Student: The target is a DUF2007 domain-containing protein from Alcaligenaceae, possibly just one domain of it.

Target sequence: MVPVYTPKSEPETAVIVALMEAYGIAYFMQGGAFGTMYPGPVSNSLNARTLMVEDDQAELARELLRPFL

Starting minibinder: SLRRIIQKLLYLLADIARAIEEGPSEATRRRIRRDVHRFRDDLHRVDSDFDDDMDDIVRQADEHPENLLRIHAKLTKALVRIPRKRRRLEAAQ

This is the structural model for those sequences.
């Protein structure tokens, strides 16, 4: 899996997840679950959620996410 | 086509998300309301199955234009349905 995009906000995250689900793209958000256990500015890099996409779907995912880039 | 509609929806959602993050001006809220109406019209011309969803979203934008988060949430739900229908139509060929 490769990193594709780090959403800037929760509204962006919601759209991106909905889009990956709708297109059947194999994905996960790296880092988000740890951040809910350790809220605050110290864990901002640990709270950052990066969209990770299956290697052969990464180009499609980046194309779909162009409006956010 | 539904492909073009999906692209328009994604640009609209990205713009609304940016407005929410930045604290939108009244002019920005009015532009987003107009863009929501235009998107409803564009989608209706392509596929009327989403008319009920879009009428609800347009009503939300008309009655509570200050609540961009709710407009964004409702549009995001439509994003799930449109690509799924496009894939179904392609598979049925």
């Amino acid at each position: 899996m490769v990193p594709v995009y780090t959403p800037k906000s929760e509204p962006e995250t919601a759209v991106i997840v909905a889009l990956m689900e709708a297109y059947g793209i194999a994905y996960f958000m790296q880092g988000g679950a740890f951040g809910t256990m350790y809220p605050g500015p110290v864990s901002n890099s640990l709270n950052a959620r990066t969209l990770m996409v299956e290697d052969d779907q990464a180009e499609l995912a980046r194309e779909l996410l162009r409006p956010f880039l | 086509s539904l492909r073009r509609i999906i692209q328009k929806l994604l640009y609209l959602l990205a713009d609304i998300a940016r407005a929410i993050e930045e604290g939108p001006s009244e002019a920005t809220r009015r532009r987003i309301r107009r863009d929501v109406h235009r998107f409803r019209d564009d989608l209706h011309r392509v596929d009327s199955d989403f008319d009920d969803d879009m009428d609800d979203i347009v009503r939300q934008a008309d009655e509570h234009p200050e609540n961009l988060l709710r407009i964004h949430a409702k549009l995001t739900k439509a994003l799930v349905r449109i690509p799924r229908k496009r894939r179904r139509l392609e598979a049925a060929q």

Where do they meet?

Tutor: At a mostly helical, largely nonpolar target surface including Pro11, Val15, Leu19, Ala22, Tyr23, Pro67 and Phe68. The binder's first and fourth helices lie against it. All the complexes are computed models, and the outcomes are predictions, not measurements. Each mutant is compared with the template, the best design so far.

Student: What about leucine in place of the binder's Ala17, which grazes target Pro11 and Glu12 from helix 1?

Tutor: It scores about level with the template, so alanine stays. Leucine rests against both residues and target Phe68, but the added contact brings no evident gain.

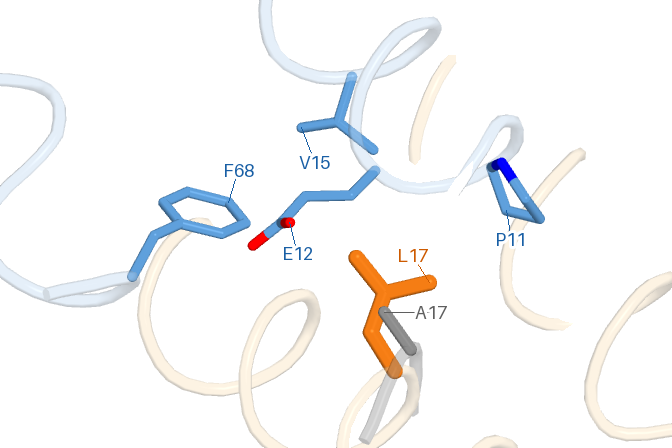
Leucine (orange) in place of binder Ala17 (gray), with target Pro11, Glu12, Val15 and Phe68 in blue. The close-ups each come from a single predicted structure, whose polar contacts are dashed; a bond that most other predictions lack is treated as absent in the text.

Student: And lysine in place of Leu79, which lies against target Leu19 from helix 4?

Tutor: The modelled interface deteriorates. The mutant cannot be placed reliably, so its contacts are unknown; a charge probably suits this nonpolar patch poorly.

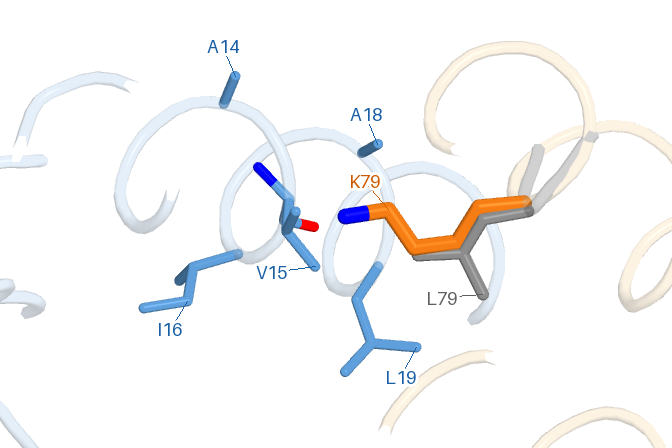
Lysine in place of Leu79, overlaid on the template's pose, with target Ala14, Val15, Ile16, Ala18 and Leu19.

Student: Arg3, in helix 1, has no lasting target contact. What does lysine do in its place?

Tutor: The modelled interface is essentially unchanged, and arginine stays. Lysine keeps the positive charge and likewise forms no stable contact.

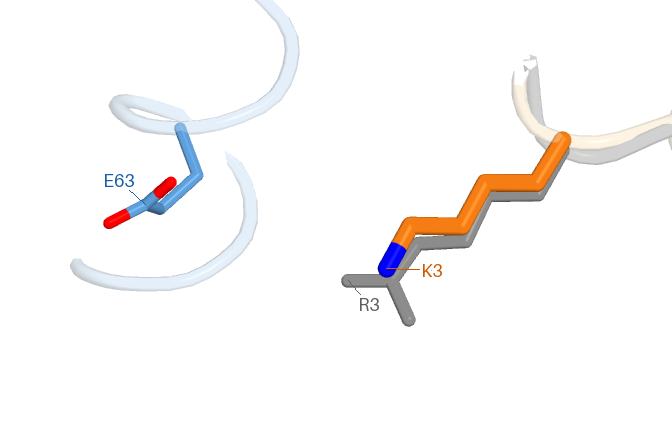
Lysine in place of Arg3, with target Glu63.

Student: How about isoleucine in place of Pro83, which meets target Ala22 and Tyr23 from helix 4?

Tutor: The modelled interface improves greatly, and this mutant becomes the template. Isoleucine touches the same residues, while binder Leu79 loses its contact with target Leu19. Proline lacks the backbone hydrogen used in helical hydrogen bonds, so the swap may steady the helix while offering more nonpolar surface.

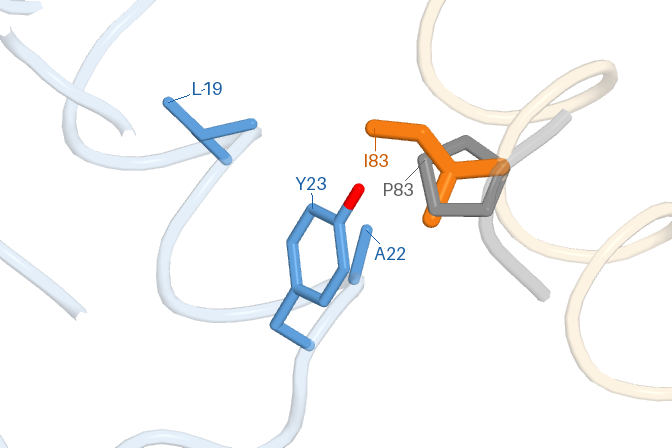
Isoleucine in place of Pro83, with target Leu19, Ala22 and Tyr23.

Student: Binder Ala17 now rests on target Glu12. What if threonine takes its place?

Tutor: It scores about the same and is not kept. Threonine still meets Glu12. Binder Glu21 gains contact and a hydrogen bond with target Ser9, but also nears the negative Glu12, so attraction and repulsion may cancel.

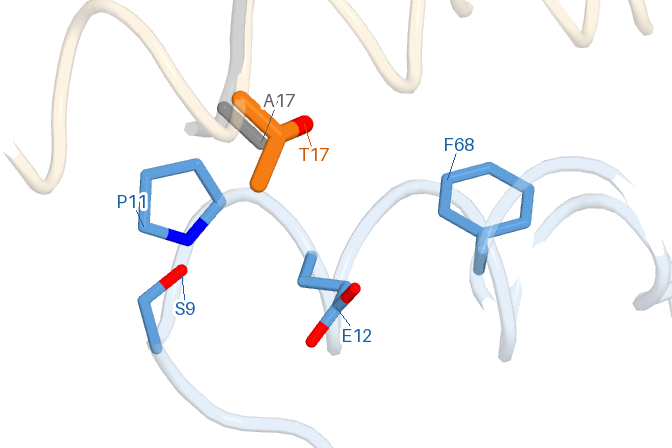
Threonine in place of Ala17, with target Ser9, Pro11, Glu12 and Phe68.

Student: And valine in place of Ile6, a helix 1 residue that only brushes target Tyr23?

Tutor: That scores below the template. Valine brushes Tyr23 too, and binder Arg86 gains a hydrogen bond to it, so the contacts don't explain the decline.

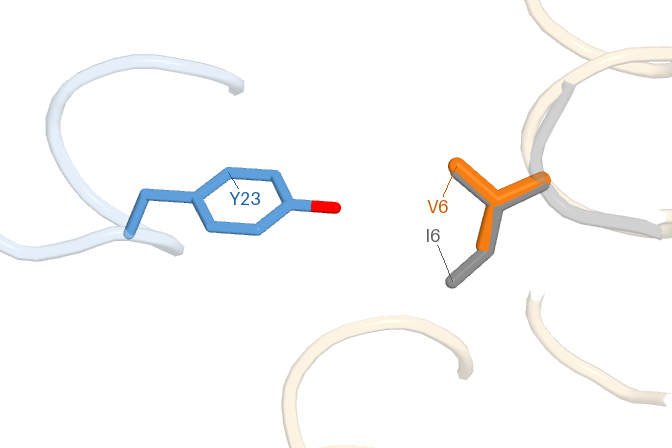
Valine in place of Ile6, with target Tyr23.

Student: What about isoleucine in place of Arg86, which just reaches target Tyr23 from helix 4?

Tutor: The modelled interface deteriorates. Isoleucine holds no consistent target contact, perhaps because a shorter side chain, branched near the backbone, cannot reach the ring.

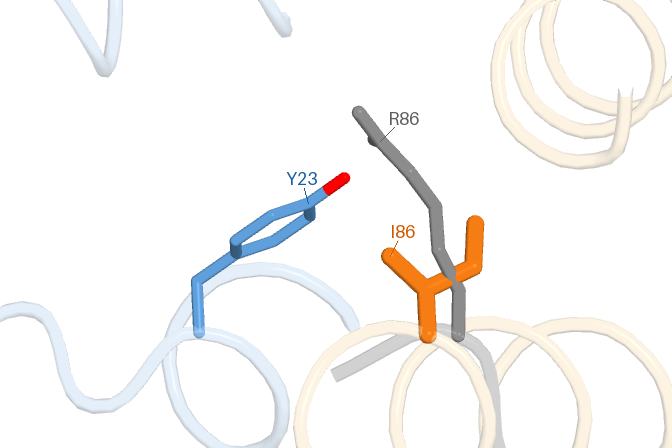
Isoleucine in place of Arg86, with target Tyr23.

Student: Leu10, in helix 1, nestles among target Leu19, Pro67 and Phe68. How does histidine fare in its place?

Tutor: It scores far below the template. Histidine retains only Pro67. Binder Ala14 loses target Pro67 and Phe68, and binder His72 loses target Val15, although binder Val80 picks up target Ala18. A flat, polar ring probably fits this hydrophobic cluster poorly.

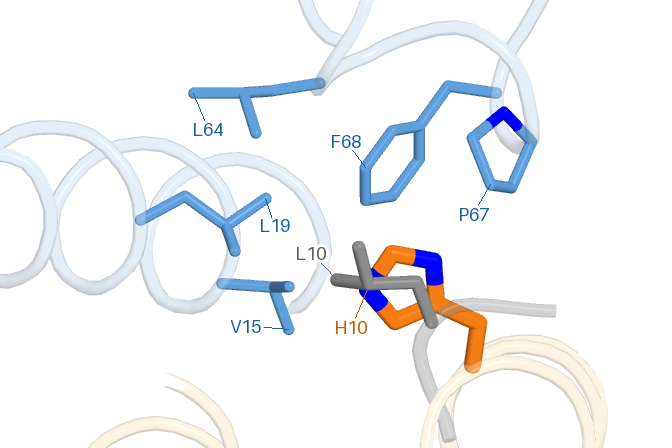
Histidine in place of Leu10, with target Val15, Leu19, Leu64, Pro67 and Phe68.

Student: And serine in place of Ile20, which leans on target Pro11 from helix 1?

Tutor: The modelled interface deteriorates sharply. Serine hardly reaches Pro11; binder Leu69 now touches that proline, but His72 loses target Val15. A small polar group apparently cannot replace isoleucine's nonpolar bulk.

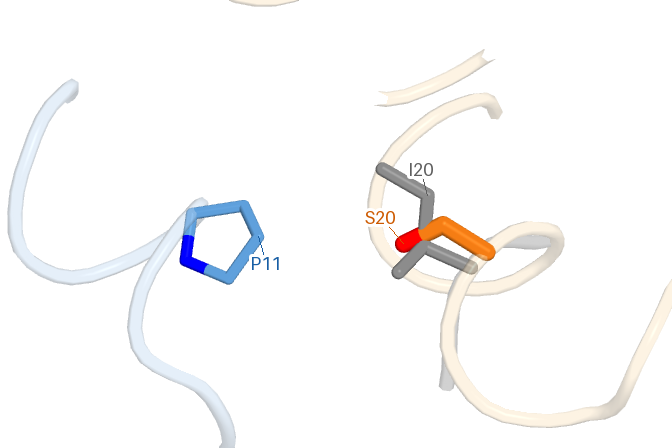
Serine in place of Ile20, with target Pro11.

Student: What happens with lysine in place of Arg81, a helix 4 residue without a regular target partner?

Tutor: The mutant scores on a par with the template, which stays. Lysine finds no partner either, and the charge is conserved.

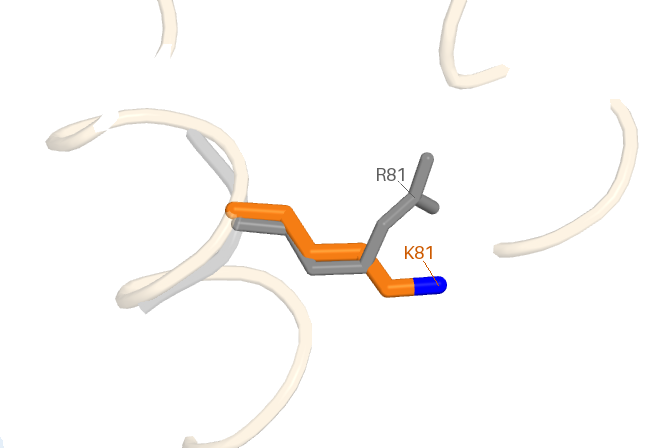
Lysine in place of Arg81, with no target residue near enough to show.

Student: Arg87, in helix 4, hydrogen-bonds to the backbone of target Ala22 and Tyr23 and lies against that tyrosine. What about isoleucine in its place?

Tutor: It scores below the template. Contact with Tyr23 survives, but isoleucine's side chain cannot donate hydrogen bonds, and their loss is the likely cost.

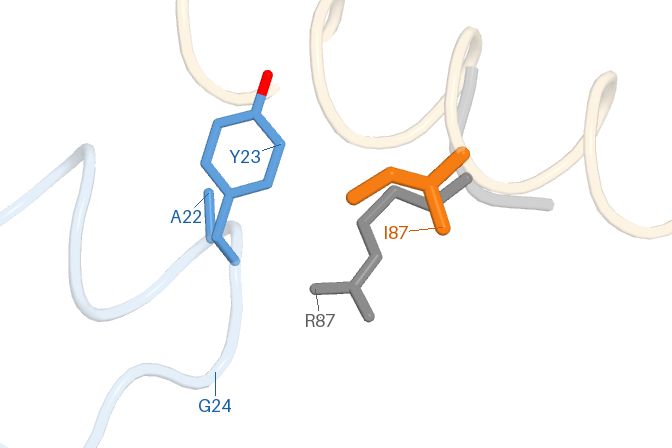
Isoleucine in place of Arg87, with target Ala22, Tyr23 and Gly24.

Student: And histidine in place of Tyr11, which sits against target Pro67 from helix 1?

Tutor: The modelled interface deteriorates greatly. Histidine still touches Pro67, so the contacts alone don't explain it. Tyrosine's larger ring may cover the proline better.

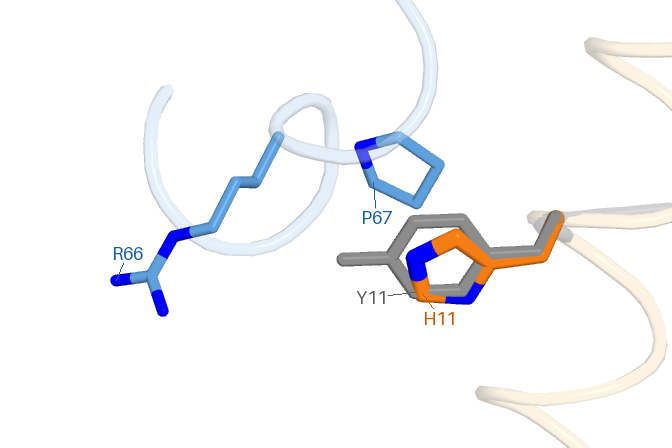
Histidine in place of Tyr11, with target Arg66 and Pro67.

Student: How about glutamate in place of Ala73, in helix 4, which makes no persistent target contact?

Tutor: This mutant scores above the template and replaces it, carrying Ile83 along. Glutamate doesn't engage the target either, so the cause is unclear; it might stabilize the binder itself.

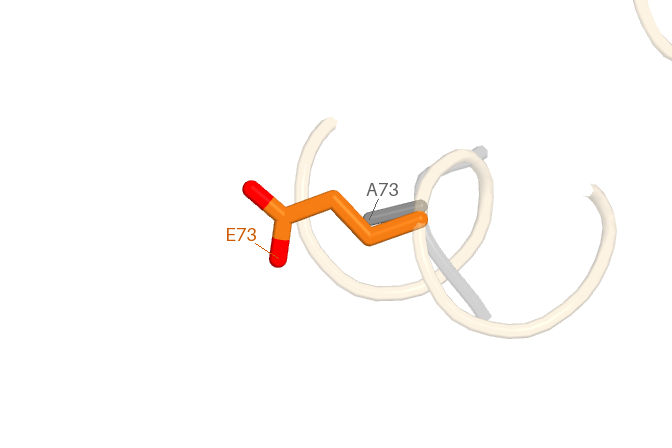
Glutamate in place of Ala73, with no target residue near enough to show.

Student: What about methionine in place of binder Arg86, with its glancing contact on target Tyr23?

Tutor: The modelled interface improves, and the swap joins the template. Methionine settles against Tyr23. Its flexible, unbranched, nonpolar chain plausibly reaches the ring where isoleucine cannot.

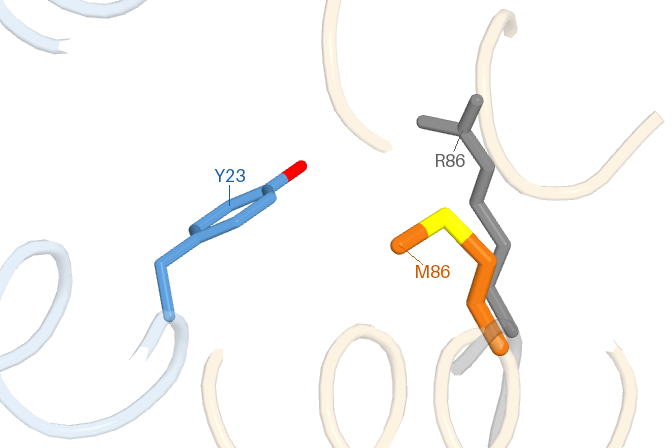
Methionine in place of Arg86, with target Tyr23.

Student: And tyrosine in place of Ala14, which meets target Pro67 and Phe68 from helix 1?

Tutor: That scores below the template. Tyrosine keeps only Phe68, while binder Ala17 and His72 lose target Glu12 and Val15, respectively. The bulky ring may wedge the surfaces apart.

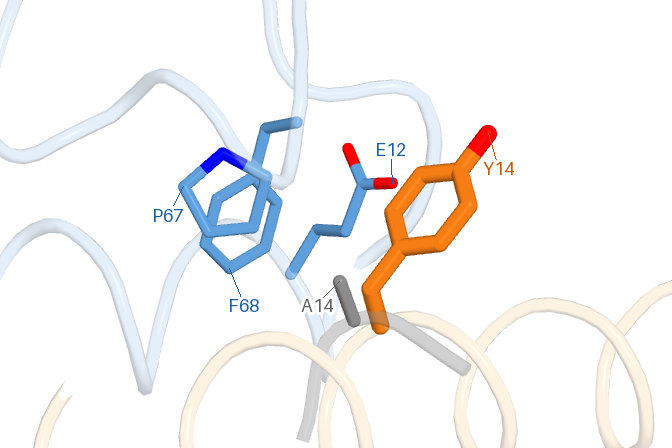
Tyrosine in place of Ala14, with target Glu12, Pro67 and Phe68.

Student: Binder Leu79 now only skims target Val15. What does phenylalanine do in its place?

Tutor: The modelled interface deteriorates severely. Phenylalanine contacts target Val15 and Leu19, and binder Ala17 gains target Pro11, but binder Thr76 loses Val15. The larger ring may crowd its neighbours despite making more contact itself.

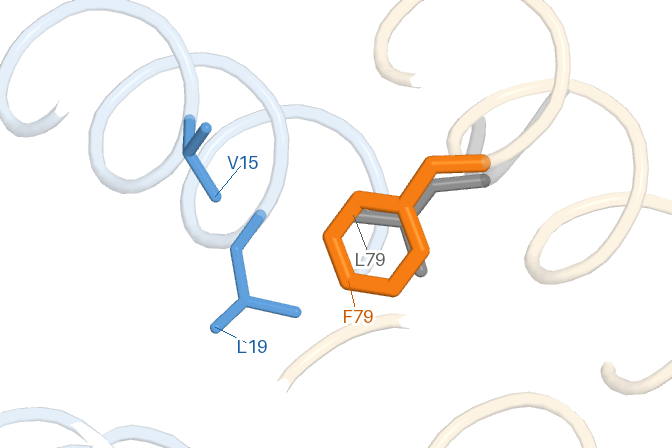
Phenylalanine in place of Leu79, with target Val15 and Leu19.

Student: Which design comes out best overall?

Tutor: The one carrying Glu73, Ile83 and Met86. It scores far above the start, and its interface is predicted with confidence.

Its sequence: SLRRIIQKLLYLLADIARAIEEGPSEATRRRIRRDVHRFRDDLHRVDSDFDDDMDDIVRQADEHPENLLRIHEKLTKALVRIIRKMRRLEAAQ

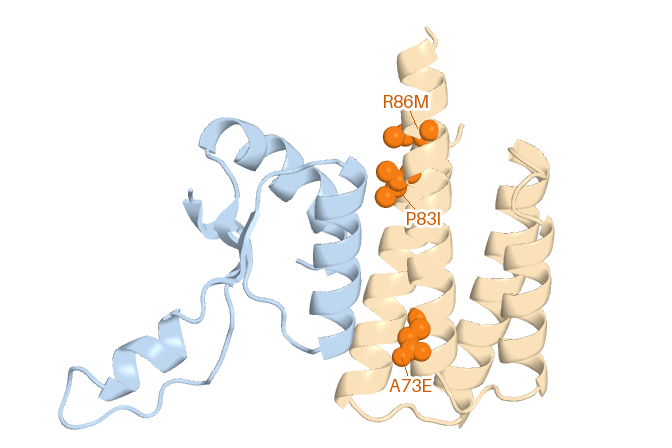
The final complex, with the target pale blue, the binder pale orange and the changed side chains as orange spheres.

Student: So what does this target want from a binder?

Tutor: The predictions favor a closely fitted, mostly nonpolar face. On binder helix 1, that means leucine at 10 among target Leu19, Pro67 and Phe68, tyrosine at 11 on Pro67, a small residue at 14, and hydrophobic bulk at 20 against Pro11. Position 17 is more tolerant. Binder Leu13, His72 and Thr76 cover target Val15, though no swap tests them.

On helix 4, they favor isoleucine over proline at 83, a flexible nonpolar chain at 86 and a hydrogen-bonding arginine at 87, all gathered around target Tyr23. Glutamate at binder position 73 and isoleucine at 6 are also preferred, for unclear reasons.

They argue against histidine at 10 or 11, a small polar residue at 20, isoleucine at 86 or 87, lysine at 79, and large rings at 14 or 79.